Binder substitutions against a bacterial EthD domain

The target is a bacterial EthD domain-containing protein, possibly just one domain of it. Its site is a mostly helical surface of mixed polar and nonpolar residues, met by the second and third helices of a 78-residue minibinder.

Target sequence: MVKLIYCITKKAGLTDQEFFNYWETIHGPIGARIPHLRRLVQSHRLTVVGDAYPPDYDGMAELWFDDIEALFAARQSPEWKASNQDEANFIDHKKVAYFISEEHVILDDVKRNQ

Starting binder: GESPLAIEMRETRAELDDLLAKVEAEDDPKKKEEFKEELRDAAGALFSIRNAAEEAGEEVDESNFPSILALAYVVLNN

Folding the sequences together gives this model.
């Protein structure tokens, strides 16, 4: 499996609530139509009291595909184009980061803290 | 005199309002989900028309734009 990492910054003029709600409820399902996409996860920036370091980004999307061929096929789809076009509604494209990755799980104990 | 963007904005807002009513009124979960998909597409289109109008230097009537929080509420509670 390969994973696309996409760090994003909130578009000027939006509140945090507007940004996160648009991303999750409007943009997310549009992106979920992308062919060959196996998993789509959004990480929303928290405001943490006592954190000394301002965040570099407002959120991150993770998109899983079976392999590079599947990812490149997805990039050619009209659904990808539609998702990319919708980004201008809530993302500041001057402050994004993107890379293709391979996931290496070192520990998987997520349910222990429920 | 209304510009093509202003016409499109008004027509897309009318479509959005119709879809909001359909989403809230529909009792069949499958049909409700279909209306929600159309609602999200109409919302994206409406905000994209806003971006195009701003890039063209046209005045934007803010009353044509629903609250993002109100849209999210309808989607999450239906």
């Amino acid at each position: 499996m390969v994973k696309l990492i996409y760090c994003i910054t909130k578009k000027a003029g939006l509140t945090d609530q507007e940004f996160f709600n648009y991303w999750e409820t409007i943009h997310g399902p549009i992106g979920a139509r992308i062919p060959h996409l196996r998993r789509l996860v959004q990480s929303h920036r928290l405001t943490v009291v006592g954190d000394a370091y301002p965040p570099d980004y407002d959120g991150m999307a993770e998109l899983w595909f079976d392999d590079i061929e599947a990812l490149f096929a997805a990039r050619q789809s009209p659904e990808w184009k539609a998702s990319n076009q919708d980004e201008a509604n809530f993302i500041d494209h001057k402050k994004v980061a993107y890379f293709i990755s391979e996931e290496h799980v070192i520990l998987d104990d997520v349910k222990r803290n429920q | 005199g209304e510009s093509p963007l202003a016409i499109e904005m008004r027509e897309t807002r009318a479509e959005l309002d119709d879809l909001l009513a359909k989403v809230e009124a529909e009792d069949d979960p499958k049909k409700k989900e279909e209306f929600k998909e159309e609602l999200r597409d109409a919302a994206g289109a409406l905000f994209s028309i806003r971006n195009a109008a701003e890039e063209a230097g046209e005045e934007v009537d803010e009353s044509n734009f629903p609250s993002i929080l109100a849209l999210a509420y309808v989607v999450l509670n239906n």

However believable, all structures and binding effects here are computed, not measured. Substitutions are always in the binder, and each step is compared with the working design, the best one so far.

Step 1. What does E37->D + R40->W + G44->S do in the second helix?

Prediction: The variant ranks higher and becomes the working design. D37 forms a backbone hydrogen bond to target R33, which E37 only grazes. W40 keeps arginine's contacts with target I26 and P29, adds I30 and bonds to the T25 backbone. S44 retains a backbone bond to target N89 and adds a hydrogen bond to D86. No single substitution can be credited.

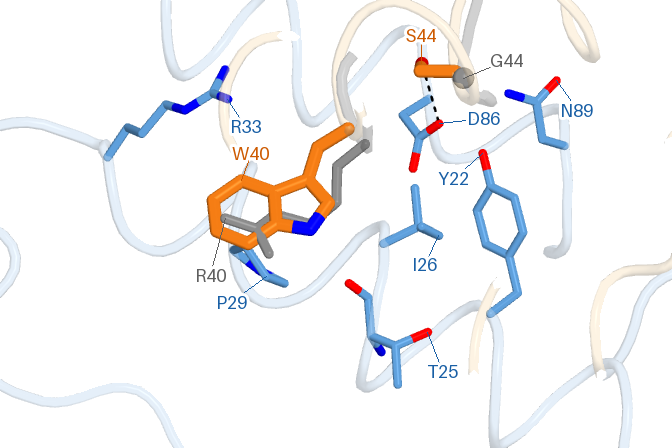
R40->W + G44->S near target I26, P29 and D86, with old side chains gray, new ones orange and target residues blue. Each close-up shows one of several predicted models, with close polar atoms joined by dashes; the discussion ignores those that don't recur across predictions.

Step 2. How does S44->V + L76->T fare?

Prediction: It ranks far lower, with no reliable placement on the target. Valine lacks serine's hydroxyl for bonding to target D86, and threonine offers target T25 less nonpolar surface than leucine. Either loss could matter.

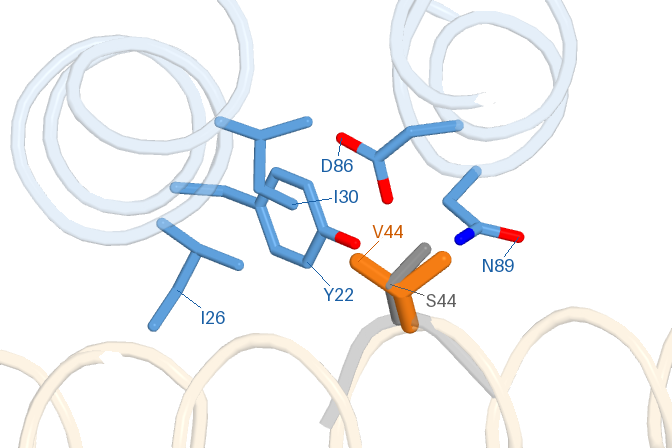
S44->V overlaid on the earlier pose, near target D86 and N89.

Step 3. What follows from A72->Q + L76->Q in the third helix?

Prediction: The pair is far inferior by the score, and its binding mode is uncertain. A72 rests against target N21 and T25, and L76 against T25. Long polar glutamines may fit these close contacts poorly.

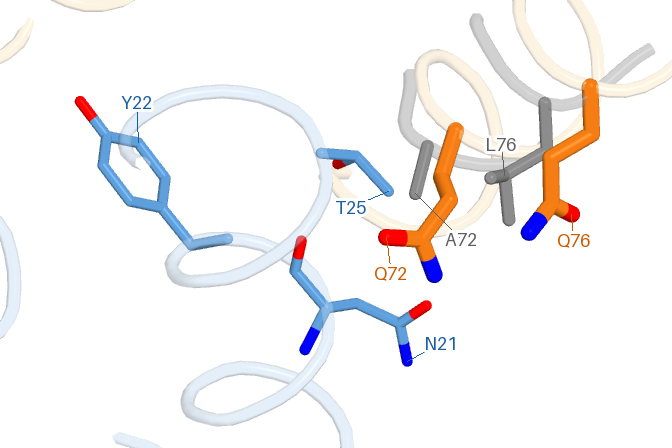
A72->Q + L76->Q overlaid on the earlier pose, near target N21 and T25.

Step 4. And L76->F alone?

Prediction: This ranks far lower. Leucine lies against target T25, whereas the variant cannot be placed dependably. Both side chains are hydrophobic, so shape or bulk is the likelier problem.

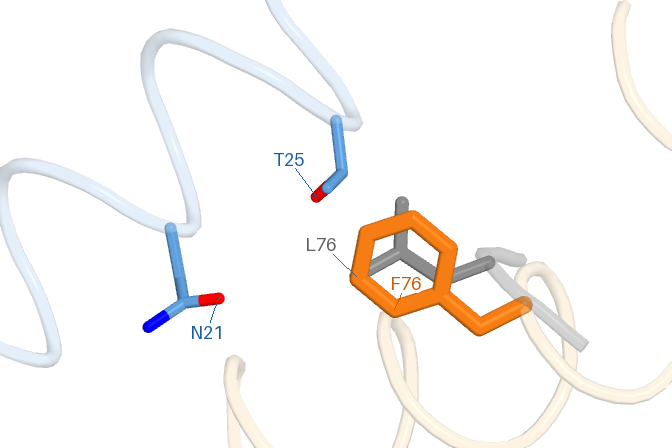
L76->F overlaid on the earlier pose, beside target N21 and T25.

Step 5. What is the effect of A72->T?

Prediction: The design ranks lower. Threonine touches target N21 and T25 just as alanine does, so the contacts do not explain the drop. Its branch may crowd a tight spot.

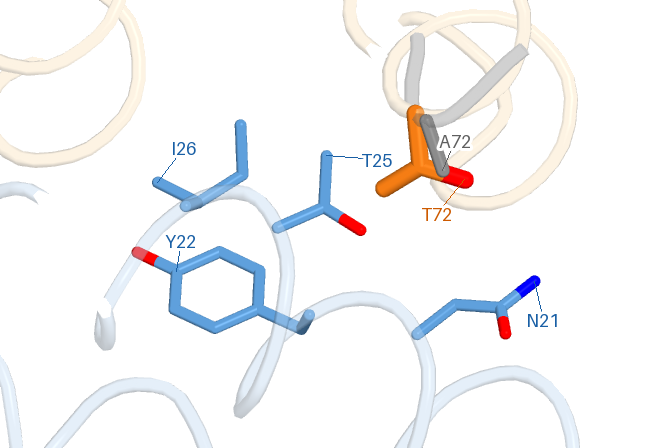
A72->T beside target N21, Y22 and T25.

Step 6. Where does A43->F + N51->V + L76->Y rank?

Prediction: Far lower, without a trustworthy model of the complex. Valine cannot reproduce N51's hydrogen bonds to target K11, N89 and the A88 backbone. The rings may also be too large where A43 meets target I26 and L76 meets target T25.

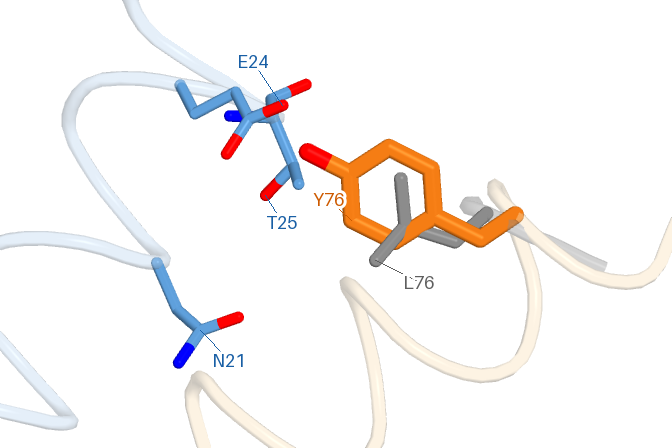
L76->Y overlaid on the earlier pose, near target E24 and T25.

Step 7. How does V75->L compare?

Prediction: It is superior by the score and is carried forward. Valine touches only target T25, while leucine also reaches I26. The longer side chain plausibly buries more nonpolar surface.

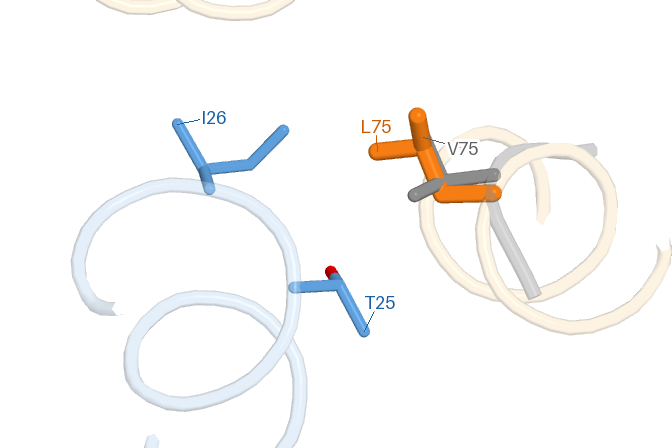
V75->L beside target T25 and I26.

Step 8. What happens with L75->R + L76->I?

Prediction: The variant ranks far lower, and its position on the target is unresolved. Arginine brings charge to a nonpolar contact with target T25 and I26, while isoleucine changes the branching next to T25. Either might disturb the fit.

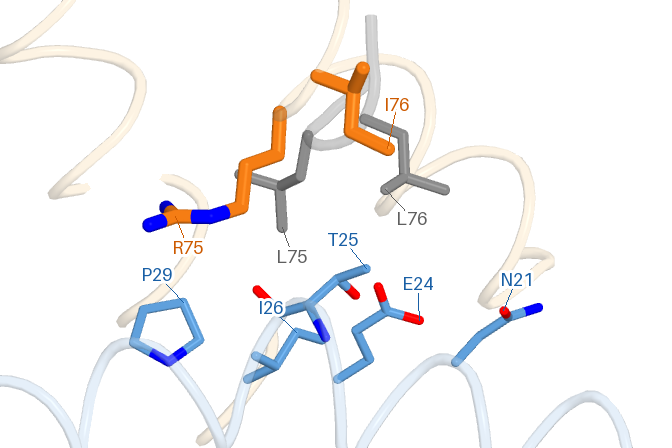
L75->R + L76->I near target T25 and I26.

Step 9. What does L69->N do?

Prediction: By the score it is far inferior. Leucine lies along target Q17, E18 and N21, but asparagine only brushes E18, and the binder shifts. D37 loses its backbone hydrogen bond and salt bridge to target R33, and W40 its bond to the target T25 backbone, so the effect spreads to the other helix.

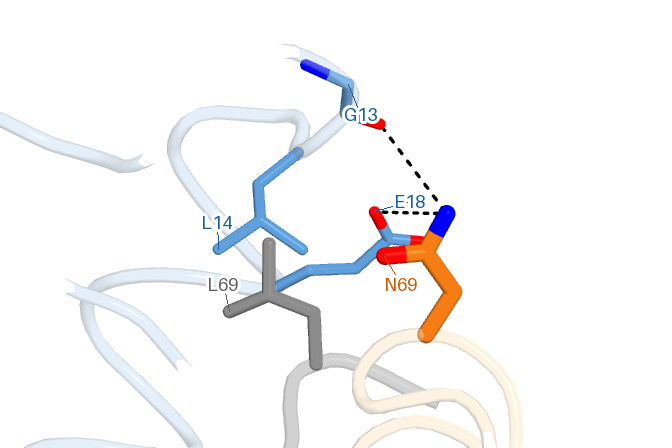
L69->N near target L14 and E18, with the old binder overlaid on the new pose.

Step 10. How does F47->L + I68->V turn out?

Prediction: It ranks far lower and yields no dependable arrangement. F47 sits against target Y22 and N89, and I68 against target E18 and Y22. Shrinking both probably loosens the packing around that tyrosine.

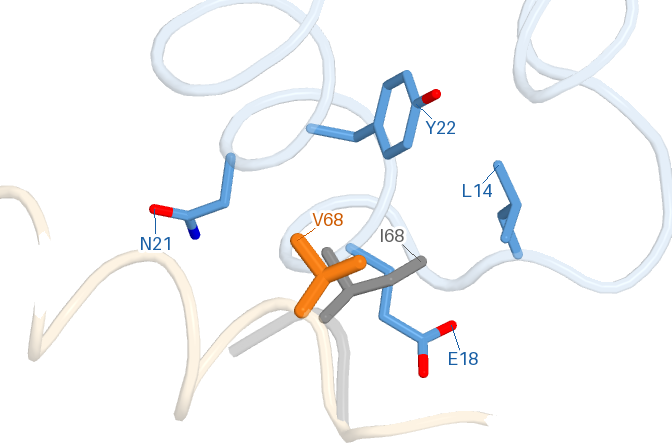
I68->V overlaid on the earlier pose, near target E18 and Y22.

Step 11. What about I68->Y + L69->H?

Prediction: This pair ranks far lower. Y68 keeps the contacts with target E18 and Y22 and adds L14. H69 trades leucine's packing along target Q17, E18 and N21 for a hydrogen bond to Q17. That trade or tyrosine's bulk could be responsible.

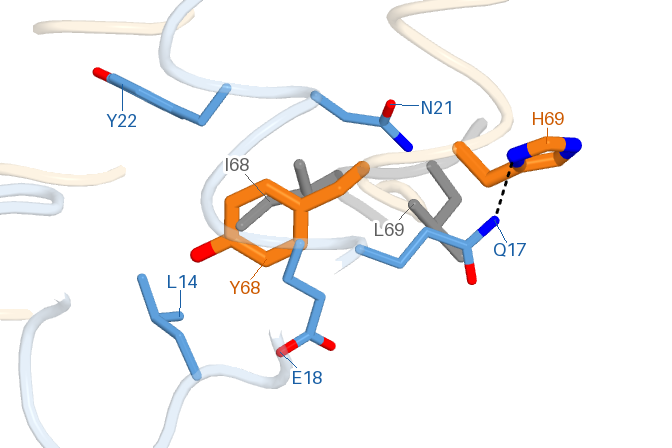
I68->Y + L69->H near target L14, Q17, E18 and Y22.

Step 12. Where does N51->Y + L76->P stand?

Prediction: It is far inferior by the score, with no credible docking. Tyrosine probably cannot fit asparagine's hydrogen-bond network at target K11, A88 and N89, and proline may distort the binder helix beside target T25.

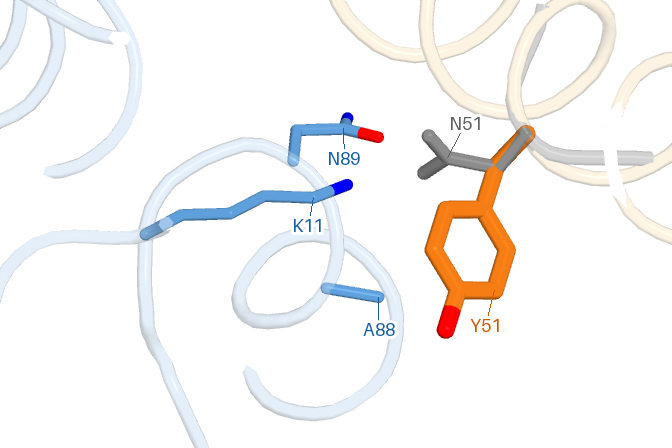
N51->Y overlaid on the earlier pose, near target K11, A88 and N89.

Step 13. What results from W40->R + L69->N?

Prediction: The pair ranks higher, and both substitutions enter the working design. R40 keeps tryptophan's contacts with target T25, I26, P29 and I30. N69 hydrogen-bonds to target Q17 and N21, where leucine only packed, and still touches E18. The gain comes despite A43 and L75 losing target I26, and S48 its side-chain bond to target N89. This variant differs from step 9 only at position 40, suggesting that N69 needs a seating of the binder that arginine allows and tryptophan does not.

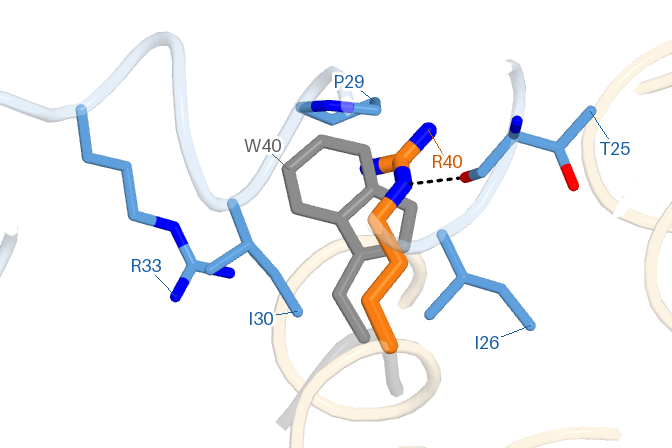
W40->R near target T25, I26, P29 and I30.

Step 14. How does D37->P + D41->H + I68->K fare?

Prediction: It ranks far lower and cannot be positioned with confidence. The acids that form salt bridges with target R33 are gone, and lysine puts charge where isoleucine meets target E18 and Y22. These changes, or proline's strain on the helix, could each contribute.

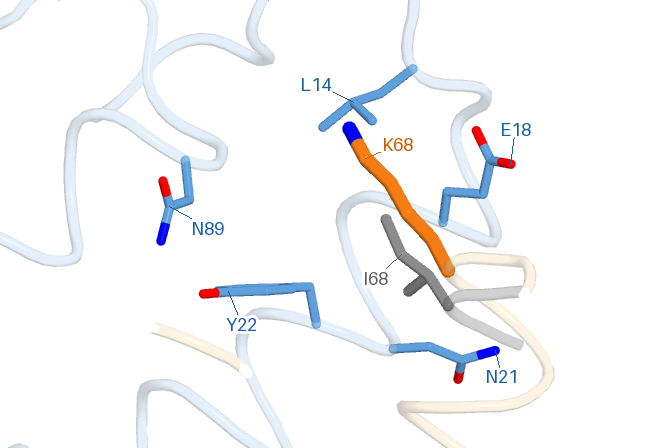
I68->K overlaid on the earlier pose, near target E18 and Y22.

Step 15. What is the outcome of R40->N + L75->R + L76->F?

Prediction: The combination is inferior by the score. N40 adds a bond to the target I26 backbone but leaves P29. R75 adds a bond to the target T25 backbone, F76 reaches target E24 as well as T25, and A43 regains target I26. However, D37 loses its bonds to target R33, and N51 its bond to target A88, which may outweigh the gains.

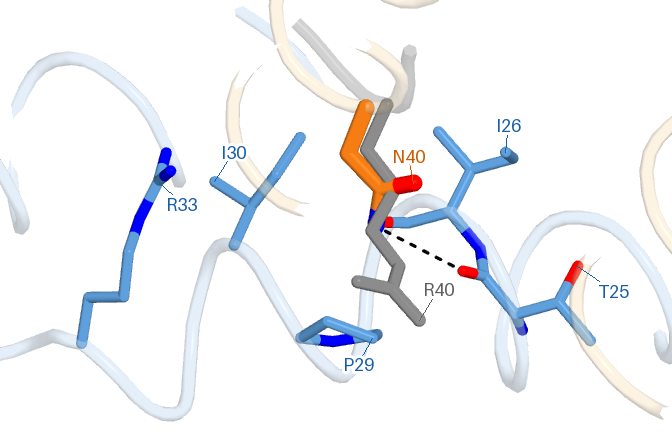
R40->N near target T25, I26, P29 and I30.

Step 16. What does A72->S change?

Prediction: It ranks about level, so the working design keeps alanine. Serine preserves the contacts with target N21 and T25 and adds a hydrogen bond to T25, perhaps only repaying the cost of taking its hydroxyl out of water.

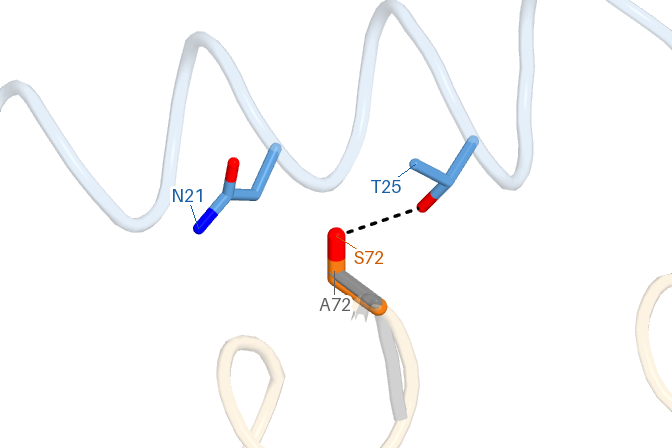
A72->S beside target N21 and T25.

The best design overall comes from step 13. It differs from the start by E37->D + G44->S + L69->N + V75->L, ranks far higher and has a confidently predicted interface.

Final binder: GESPLAIEMRETRAELDDLLAKVEAEDDPKKKEEFKDELRDAASALFSIRNAAEEAGEEVDESNFPSINALAYVLLNN

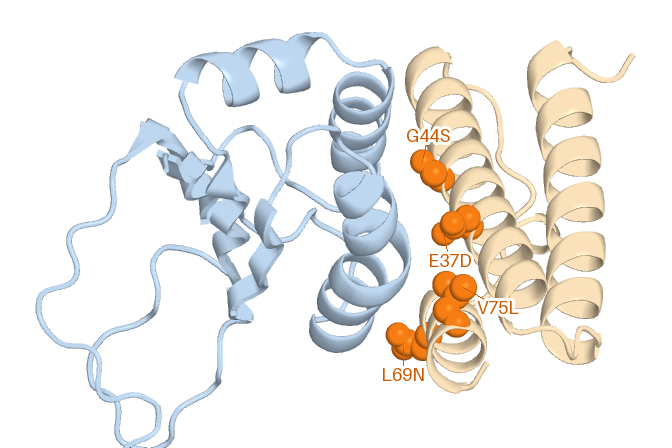
The whole final complex, with the target pale blue, the binder pale orange and side chains that differ from the start as orange spheres.

On the binder's second helix, the predictions favor acids at 37 and 41 facing target R33, serine at 44 for target D86, and asparagine at 51 for target K11, A88 and N89. Binder F47 and I68 supply hydrophobic packing around target Y22. All these preferences are inferred from contacts and grouped substitutions.

The predictions also favor arginine at 40, lying across target I26, P29 and I30, paired with asparagine at 69 for target Q17 and N21. Around target T25, they favor a small alanine or serine at binder position 72 and leucines at 75 and 76.

They disfavor combining N69 with W40, enlarging position 72 beyond serine, and replacing L76, since every variant lacking that leucine ranks lower, although only phenylalanine is tested alone. Added contacts do not by themselves promise stronger predicted binding, especially when existing bonds are lost elsewhere.